# Questions for a binder of thioredoxin-dependent peroxiredoxin

Target, thioredoxin-dependent peroxiredoxin: MTLQVGDKAPDFTLPDQSGAEVRLSERLRHKTVVLYFYPKDNTRGCTAEACSFRDGYESFTDAGAEVIGVSSDTVASHEKFAGRYELPFTLLSDRDRAVRRQYGATTLGVVPGRITFVIDQGGTIRHAFSSMMNVGAHVDDALAVVKKVQEEAAGAAAAGAGGEGPTSAEEAAGGDGGEAGSTR

Starting binder: SKREKLEALFKALLELKQEFIQLRNNPEIYYRDFRHYRRYRYRNGRDGRDGRDGGSEEDDFDDFKRWFYFMFIEDYLEILRAMIYVYNQ

The two are predicted to dock like this:
């Protein structure tokens, strides 16, 4: 079953296109992750999707996110695919499709789907979108969600800074809560 | 069950068909996706320009139509193979 908004993202470790091990929970400590599953390197839809993420990648990094693609292709295939299309983001090799199954990114376990998740730094899925042909929506919709997650984090930090200084000892002293709550 | 699996795959096929028709009827949406792919080819200096063979917008559109139809065929055949596999189980 495909994971849904509100679910916790299963952790995993997979090799990237350089052969280095990548652990999802470690990346989430630093950034929101756009995790997209695609069927196969070098097909028309997968290439267009990867190039669309590449061409929008600065917007993702400006919003505190990184993009990670997952397929069952080999590390060597990912290295060639990323090199050929100058992809600036991580491609992970899920050779036995175990991670794809954990995320439910298949139809009946037989057809690998095209699905994009946005996972916040707390490991919560904030977005799940599936479409085989509308590859641009994978990028556009994920970016909108990443920006919203960033805005919520910035709002929470501002409210916490306004309210936390004087009350952190026991949270008793004085009206320190009101002035920084700009969105609330 | 086998019946439930076949029904789900048939639904996936119908959804793919509907996506194809919608995109075919609104080519500006997926032509943008094609341009992202095409932009890489120009930037890497395969010919370094728009009209490498005296080309034009007509050459881009012909390439786009072939690209779009083959993208659909690739996905369609994968679902069909899955249906045949399930049917024979």
């Amino acid at each position: 079953m495909t994971l849904q908004v509100g679910d916790k993202a299963p952790d995993f470790t997979l090799p990237d296109q350089s052969g280095a091990e990548v652990r999802l929970s470690e990346r989430l400590r630093h950034k929101t992750v756009v995790l997209y599953f695609y069927p196969k390197d070098n097909t028309r839809g997968c290439t267009a999707e990867a190039c669309s993420f590449r061409d929008g990648y600065e917007s993702f990094t400006d919003a505190g996110a990184e993009v990670i693609g997952v397929s069952s292709d080999t590390v060597a295939s990912h290295e060639k695919f990323a090199g050929r299309y100058e992809l600036p983001f991580t491609l992970l090799s899920d050779r036995d499709r175990a991670v794809r199954r954990q995320y439910g990114a298949t139809t009946l376990g037989v057809v690998p789907g095209r699905i994009t998740f946005v996972i916040d730094q707390g490991g919560t899925i904030r977005h799940a979108f599936s479409s085989m042909m509308n590859v641009g929506a994978h990028v556009d919709d994920a970016l909108a969600v990443v920006k919203k997650v960033q805005e919520e984090a910035a709002g929470a930090a501002a409210a916490g800074a306004g309210g936390e200084g004087p009350t952190s000892a026991e949270e008793a002293a004085g009206g320190d809560g009101g002035e920084a709550g700009s969105t609330r | 069950s086998k019946r439930e699996k076949l029904e789900a795959l048939f639904k996936a096929l119908l959804e793919l068909k509907q996506e194809f028709i919608q995109l075919r009827n609104n080519p500006e949406i997926y032509y943008r996706d094609f341009r992202h792919y095409r932009r890489y080819r120009y930037r890497n200096g395969r010919d370094g320009r728009d009209g490498r063979d005296g080309g034009s917008e007509e050459d881009d559109f012909d390439d786009f139509k072939r690209w779009f139809y083959f993208m659909f065929i690739e996905d369609y055949l994968e679902i069909l193979r899955a249906m045949i596999y399930v049917y024979n189980q």

Every structure here is modelled, and each verdict on binding reflects how good the interface is predicted to be; no experiment stands behind any of them.

## Glutamate 78 to serine

What happens when the binder's Glu78, on helix 4, becomes a small, neutral serine?

Result: The predicted effect of glutamate 78 to serine is about neutral, so the starting design remains the current lead. Glu78 has no steady contact with the target, and Ser78 only grazes the target's Val111. With so little at stake before or after, a flat outcome is unsurprising.

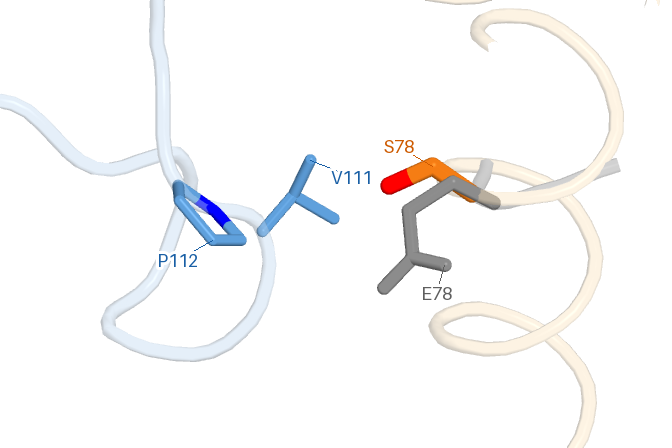
Close-up of glutamate 78 to serine near the target's Val110-loop residues Val111 and Pro112, with the old side chain gray, the new one orange and the target's residues blue. Only one of the repeated predictions is pictured each time, with dashes for its possible hydrogen bonds; the text counts only contacts that most of the models share.

## Tyrosine 40 to glutamine, with aspartate 53 to glutamate

Can a polar side chain replace an aromatic one at binder position 40, on helix 2, while loop residue Asp53 becomes glutamate?

Result: With tyrosine 40 to glutamine and aspartate 53 to glutamate, the candidate is a better predicted binder and becomes the current lead, carrying both mutations. Tyr40 lies against the target's Arg84 and Tyr85 and hydrogen-bonds to the backbone of Arg84. Gln40 turns to another patch, hydrogen-bonding to Ser52 and the backbone of Ala48 and resting on Cys51. Position 53 touches nothing steadily in either form. The likely reason is that glutamine's polar end suits this patch, though the pair is not tested apart.

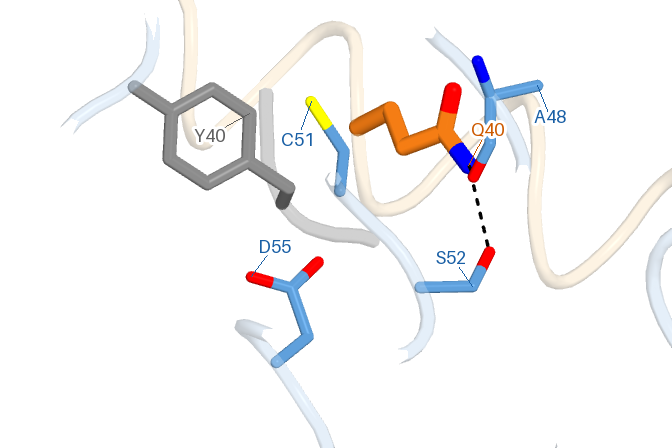
Close-up of tyrosine 40 to glutamine near the target's Ala48, Cys51, Ser52 and Asp55, with the old binder laid onto the new pose.

## Aspartate 33 to serine

Does the binder's Asp33, on helix 2, need its charge and length, or will serine do?

Result: Aspartate 33 to serine gives a predicted loss, and the mutation is dropped. The contacts do not explain why. Asp33 only brushes the target's Gly136 in the current lead, whereas Ser33 hydrogen-bonds to that residue's backbone. Nearby, the binder's Tyr30 gains contact with the target's Met133 and Asn134, and His36 with Ser52.

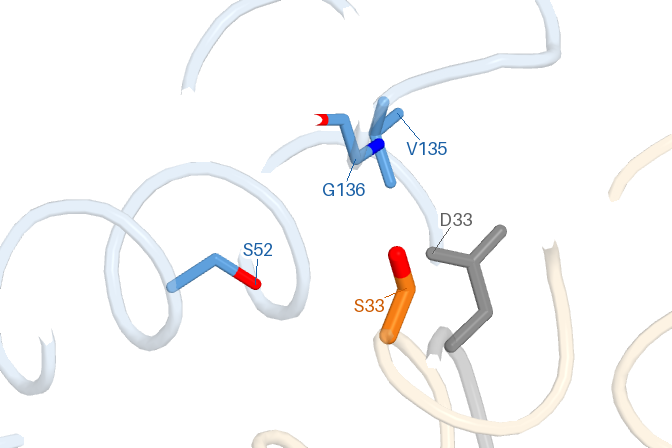
Close-up of aspartate 33 to serine near the target's Ser52, Val135 and Gly136, with the old binder laid onto the new pose.

## Tyrosine 30 to leucine, with tryptophan 67 to phenylalanine

What if two aromatic residues of the binder are trimmed, Tyr30 on helix 2 to leucine and Trp67 on helix 4 to phenylalanine?

Result: For tyrosine 30 to leucine with tryptophan 67 to phenylalanine, the modelled interface deteriorates badly, and the current lead stands. Trp67 lies against the target's Arg44 and Ala48, while Tyr30 has no steady contact. The candidate's placement on the target is too uncertain for new contacts to be read. Phenylalanine is smaller than tryptophan and cannot hydrogen-bond through its side chain, which may matter beside a charged arginine, but the two mutations cannot be separated.

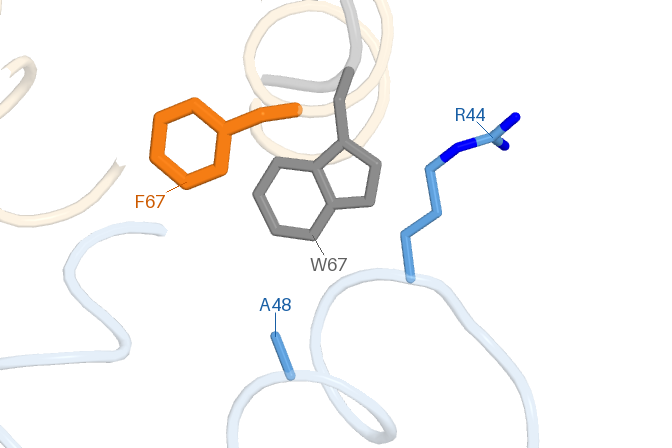
Close-up of tryptophan 67 to phenylalanine near the target's Arg44 and Ala48, with the variant laid onto the earlier design's pose.

## Arginine 32 to lysine, with glutamine 40 to threonine

Can helix 2 of the binder take two conservative-looking swaps, Arg32 to lysine and Gln40 to threonine?

Result: Arginine 32 to lysine and glutamine 40 to threonine together make a poorer predicted binder, and neither is kept. Lys32 preserves the salt bridge that Arg32 makes with the target's Asp140. Gln40, however, gives up its hydrogen bonds to Ser52 and the backbone of Ala48, and Thr40 rests on Tyr85 instead. Threonine's shorter side chain plausibly accounts for some of the loss, though the lysine may contribute too.

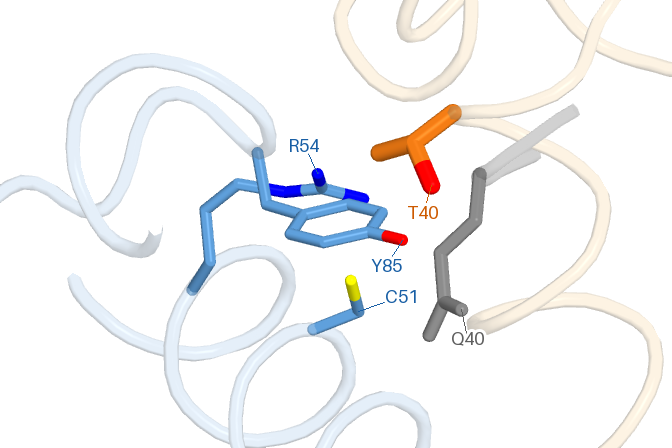
Close-up of glutamine 40 to threonine near the target's Cys51, Arg54 and Tyr85, with the old binder laid onto the new pose.

## Alanine 8 to leucine, with tryptophan 67 to glutamine

Does it help to enlarge the binder's Ala8, on helix 1, to leucine while Trp67, on helix 4, becomes a polar glutamine?

Result: Alanine 8 to leucine with tryptophan 67 to glutamine brings a predicted gain, and both mutations join the current lead. Leu8 stays against the target's Leu108, as Ala8 was, with more greasy surface to offer. Gln67 exchanges tryptophan's contact with Arg44 and Ala48 for a hydrogen bond to Arg44. The binder also shifts, and its Arg35 forms a salt bridge with the target's Asp55. More hydrophobic surface at position 8 may help, but the credit is shared.

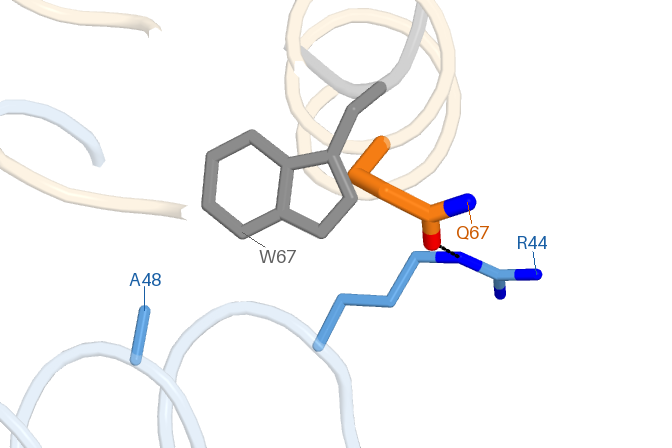
Close-up of tryptophan 67 to glutamine near the target's Arg44 and Ala48.

## Alanine 82 to leucine

Is there room for a larger hydrophobic side chain at binder position 82, near the end of helix 4?

Result: The predicted effect of alanine 82 to leucine is positive, and this single mutation enters the current lead. Ala82 sits against the target's Val110; Leu82 reaches Val110, Val111 and Pro112, but only lightly. The pose shifts as well, moving the binder's Leu8 and Leu9 from Leu108 to Val110 and bringing Lys11 against Leu108. The benefit may therefore come more from this resettled hydrophobic contact than from Leu82's own light touch.

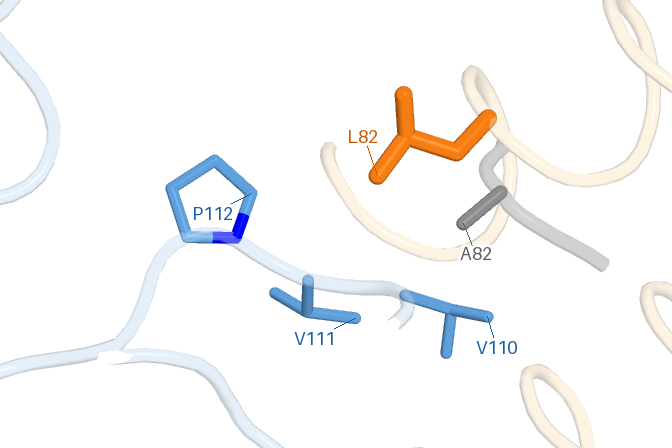
Close-up of alanine 82 to leucine near the target's Val110, Val111 and Pro112.

## Leucine 9 to valine, glutamate 74 to glutamine and leucine 82 to valine

How does the binder fare if Leu9, on helix 1, and Leu82, on helix 4, are shortened to valine while Glu74, also on helix 4, loses its charge as glutamine?

Result: Combining leucine 9 to valine, glutamate 74 to glutamine and leucine 82 to valine produces a large predicted loss, so all three are left behind. Val9 keeps its place on the target's Val110, and Val82 barely reaches that residue. Gln74 still hydrogen-bonds to the backbone of Arg44, but the salt bridge from Glu74 to Arg44 is gone. Losing that charge pairing is a plausible cause, not an isolated one.

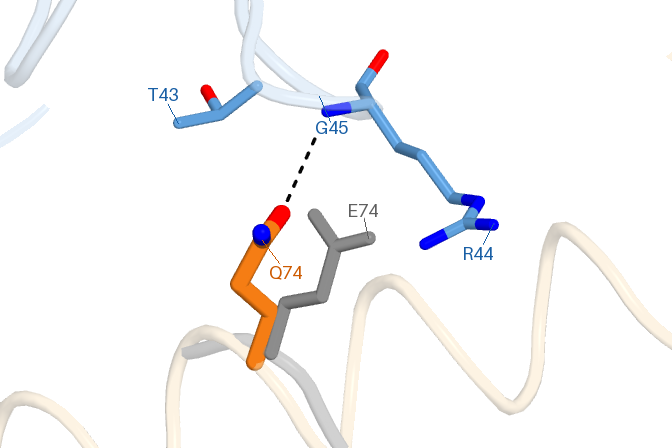
Close-up of glutamate 74 to glutamine near the target's Thr43, Arg44 and Gly45.

## Leucine 82 to methionine

Would a longer, more flexible hydrophobic side chain serve better than leucine at binder position 82, on helix 4?

Result: Leucine 82 to methionine leaves the prediction essentially unchanged, and the current lead keeps its leucine. Met82 settles on the target's Val111, where Leu82 only skims Val110, Val111 and Pro112. Both side chains are hydrophobic and of similar size, which fits the level outcome.

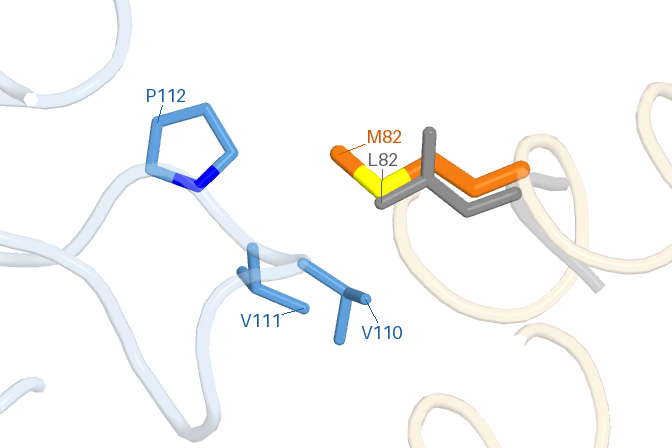
Close-up of leucine 82 to methionine near the target's Val110, Val111 and Pro112.

## Histidine 36 to serine

Can a small serine stand in for the binder's His36, on helix 2?

Result: Histidine 36 to serine is a poorer predicted binder than the current lead, which stays as it was. His36 hydrogen-bonds to the target's Ser52 and Asp140 and rests on Ser52. Ser36 instead hydrogen-bonds to Asp55 and sits against Cys51. Around it, the binder's Arg32 loses contact with Ala137 and Asp140, though other residues gain some. Serine is probably too small to cover what histidine does here.

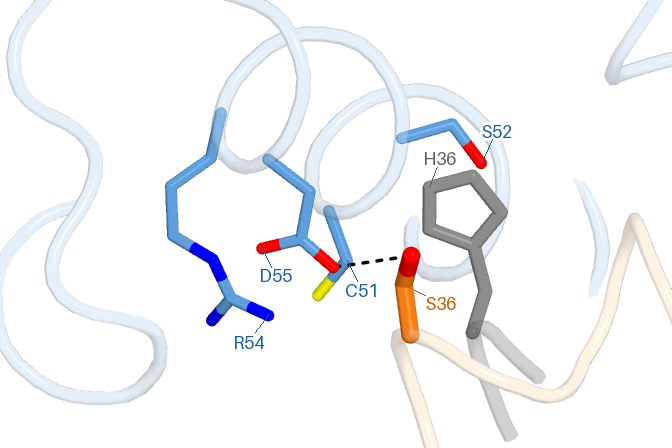
Close-up of histidine 36 to serine near the target's Cys51, Ser52, Arg54 and Asp55, with the old binder laid onto the new pose.

## Tyrosine 30 to leucine, aspartate 33 to asparagine and aspartate 75 to glutamate

What do three mutations do together: Tyr30 to leucine and Asp33 to asparagine on the binder's helix 2, and Asp75 to glutamate on helix 4?

Result: With tyrosine 30 to leucine, aspartate 33 to asparagine and aspartate 75 to glutamate, the modelled interface improves, and all three pass into the current lead. Asn33 keeps the hydrogen bond to the backbone of the target's Gly136 and adds others to Asn134 and the backbone of Val135. Glu75 forms a salt bridge with Arg114 and rests on Met132, where Asp75 made only slight contact. Position 30 has no steady contact either way. Glutamate's extra length may be what lets it pair with Arg114, but no single mutation can claim the gain.

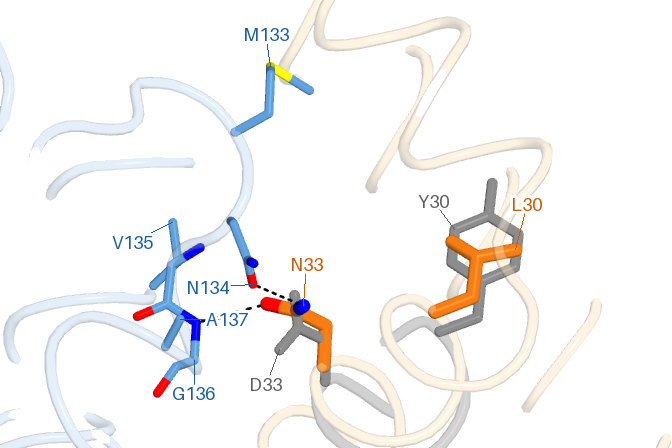
Close-up of aspartate 33 to asparagine and tyrosine 30 to leucine near the target's Met133, Asn134, Val135, Gly136 and Ala137.

## Leucine 8 to methionine, phenylalanine 68 to leucine and phenylalanine 72 to alanine

How much does the binder depend on the exact hydrophobic residues at position 8, on helix 1, and positions 68 and 72, on helix 4, if they become methionine, leucine and alanine?

Result: Leucine 8 to methionine, phenylalanine 68 to leucine and phenylalanine 72 to alanine come out level with the current lead, which is retained. Met8 touches the target's Leu108 as well as Val110. Leu68 and Ala72 both remain on Met133, as the phenylalanines do. All three replacements are still nonpolar, which may be why the set is tolerated, although opposing effects could also cancel.

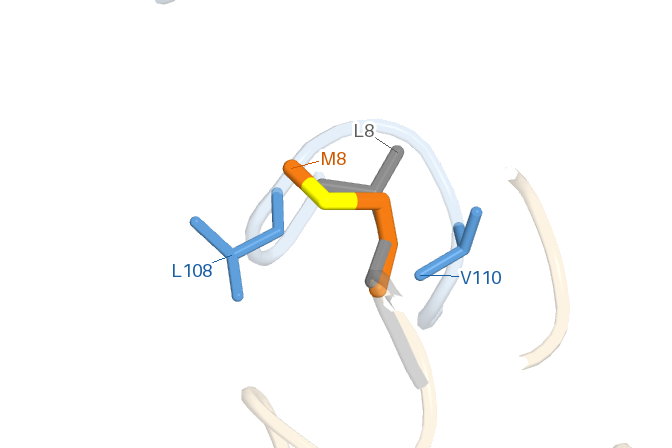
Close-up of leucine 8 to methionine near the target's Leu108 and Val110.

## Leucine 8 to phenylalanine, with isoleucine 79 to leucine

Does an aromatic ring at binder position 8, on helix 1, improve matters when Ile79, on helix 4, becomes leucine?

Result: Leucine 8 to phenylalanine with isoleucine 79 to leucine has a negative predicted effect, and neither is adopted. Phe8 moves from the target's Val110 to Leu108, while Leu79 stays on Val111 just as Ile79 does. Elsewhere, the binder's Glu15 leaves Leu108 and Arg43 loses its salt bridge with Glu86. The bulkier ring may disturb its surroundings, but the pair leaves that open.

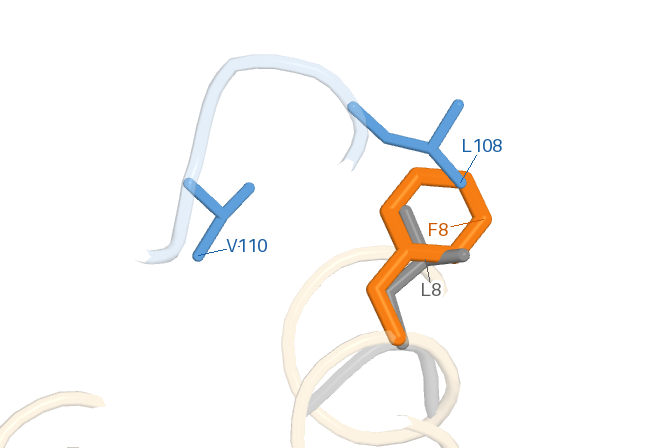
Close-up of leucine 8 to phenylalanine near the target's Leu108 and Val110.

## Alanine 12 to methionine, with glutamate 19 to glycine

What follows when helix 1 of the binder gains bulk at Ala12, as methionine, and loses a whole side chain at Glu19, as glycine?

Result: Alanine 12 to methionine and glutamate 19 to glycine cause a large predicted loss, and the current lead is untouched. Glu19 hydrogen-bonds to the target's Ser131 and the backbone of Met132, and also lies against Ser131 and Met133. Ala12 makes only light contact with Thr107, Leu108 and Val111. No reliable pose emerges for the candidate. Glycine has no side chain to replace glutamate's contacts, a likely though unisolated cause.

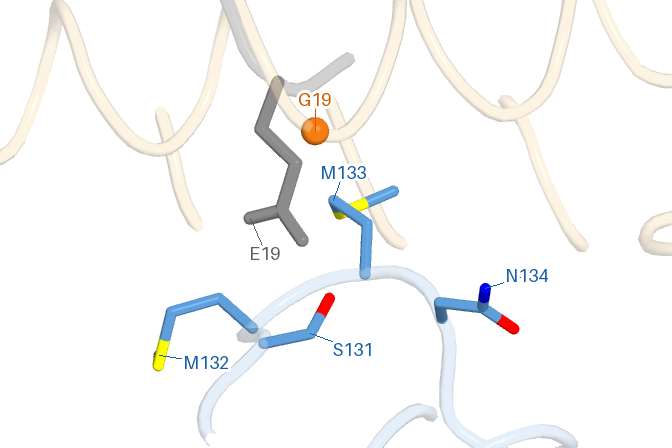
Close-up of glutamate 19 to glycine near the target's Ser131, Met132, Met133 and Asn134.

## Glutamate 19 to arginine, with methionine 71 to isoleucine

Can binder position 19, on helix 1, carry the opposite charge as arginine while Met71, on helix 4, becomes isoleucine?

Result: Glutamate 19 to arginine with methionine 71 to isoleucine makes a far poorer predicted binder, so the current lead holds. Glu19 has the hydrogen bonds to Ser131 and the backbone of Met132, while Met71 spans the target's Arg44, Gly45, Met133 and Val135. The model offers no dependable placement to show what replaces them. Reversing the charge at 19 is a reasonable suspect, but isoleucine's different shape could also contribute.

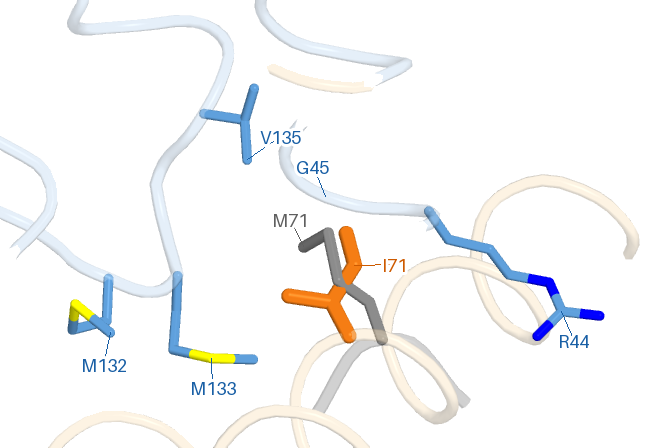
Close-up of methionine 71 to isoleucine near the target's Arg44, Gly45, Met132, Met133 and Val135.

## Arginine 32 to glutamine, with phenylalanine 72 to leucine

Is the positive charge of the binder's Arg32, on helix 2, dispensable when Phe72, on helix 4, becomes leucine?

Result: For arginine 32 to glutamine and phenylalanine 72 to leucine, the predicted loss is large, and both are rejected. Arg32 forms a salt bridge with the target's Asp140, and Phe72 rests on Met133. The candidate's own pose is too doubtful to interpret. Neutral glutamine cannot form that salt bridge, which probably hurts, though the share due to leucine is unknown.

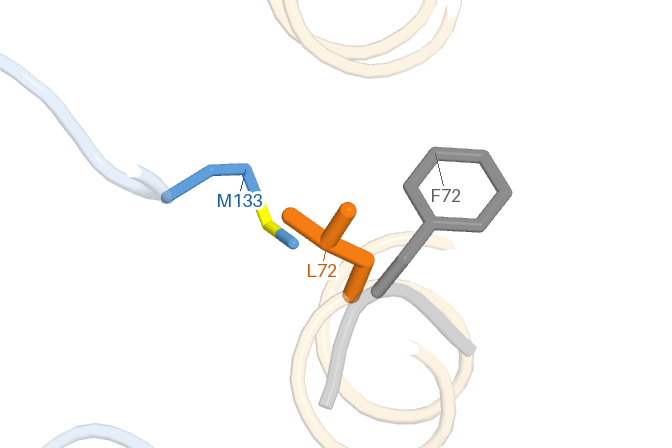
Close-up of phenylalanine 72 to leucine near the target's Met133, with the variant laid onto the earlier design's pose.

## Lysine 11 to phenylalanine, alanine 12 to methionine and isoleucine 29 to tyrosine

Does more bulk help when Lys11 and Ala12, on the binder's helix 1, become phenylalanine and methionine, and Ile29, on helix 2, becomes tyrosine?

Result: Lysine 11 to phenylalanine, alanine 12 to methionine and isoleucine 29 to tyrosine together bring a predicted loss, and none is carried forward. Phe11 remains on the target's Leu108, Met12 presses more firmly on Thr107, Leu108 and Val111, and Tyr29 grazes Asn134 as Ile29 does. Meanwhile the binder's Glu15 leaves Leu108, Ile79 leaves Val111, and Asn33 loses its hydrogen bond to the backbone of Val135. The added bulk may displace these neighbors.

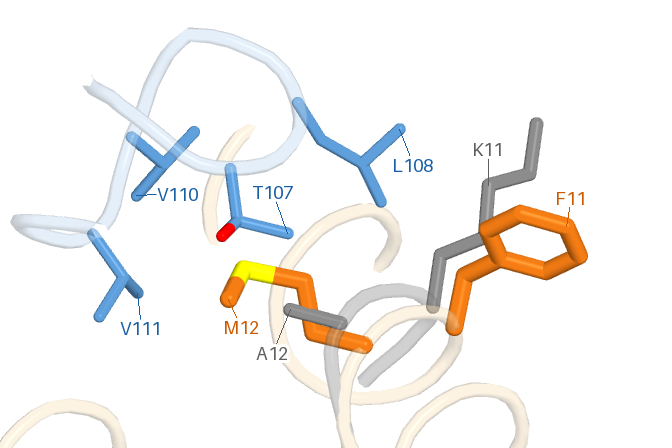
Close-up of alanine 12 to methionine and lysine 11 to phenylalanine near the target's Thr107, Leu108, Val110 and Val111.

## The final design

Which design stands at the end? It is the one completed by tyrosine 30 to leucine, aspartate 33 to asparagine and aspartate 75 to glutamate, which also carries the earlier leucines at 8 and 82, glutamines at 40 and 67, and glutamate at 53. It is predicted to be a far better binder than the starting design.

Final binder: SKREKLELLFKALLELKQEFIQLRNNPEILYRNFRHYRRQRYRNGRDGRDGREGGSEEDDFDDFKRQFYFMFIEEYLEILRLMIYVYNQ

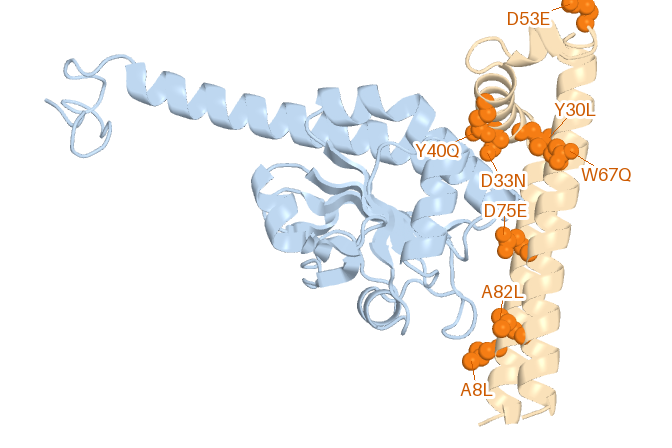
The whole final complex, with the target pale blue, the binder pale orange and the side chains that differ from the start shown as orange spheres.

## What does this target want from a binder?

The predictions favor a hydrophobic face with charged and polar residues placed around it. Toward the target's Leu108, Val110 and Val111, they favor medium-sized nonpolar side chains. Leucine at binder position 82 beats alanine on its own, and methionine matches it. Leucine at 8 arrives in a winning pair, while phenylalanine there appears in a losing one. Methionine at 12 features only in losing combinations, so added bulk there looks risky.

Around Met133, the binder's Leu16, Phe20, Leu23, Phe68, Met71 and Phe72 supply nonpolar contact. The exact residue at 68 and 72 seems negotiable, since one combination changing both is neutral, but leucine at 72 also occurs in a failed pair.

Charge matters where the target offers a partner. The predictions favor keeping Glu74 opposite Arg44, Arg32 opposite Asp140 and Glu19 beside Ser131 and Met132. Every candidate that removes one of these charges fares far worse, always alongside other mutations. Glu75, facing Arg114, comes with a gain, also in company.

On helix 2, glutamine at 40 looks better suited than tyrosine or threonine to the patch around Ala48 and Ser52. Histidine at 36 outperforms serine in a direct test. At 33, serine loses to aspartate, while asparagine belongs to a winning trio. At 67, glutamine, which can hydrogen-bond to Arg44, fares better in its pair than phenylalanine does in another.

What the predictions advise against, then, is discarding a paired charge, shortening a side chain that holds polar contacts, or adding bulk where the helix already fits closely.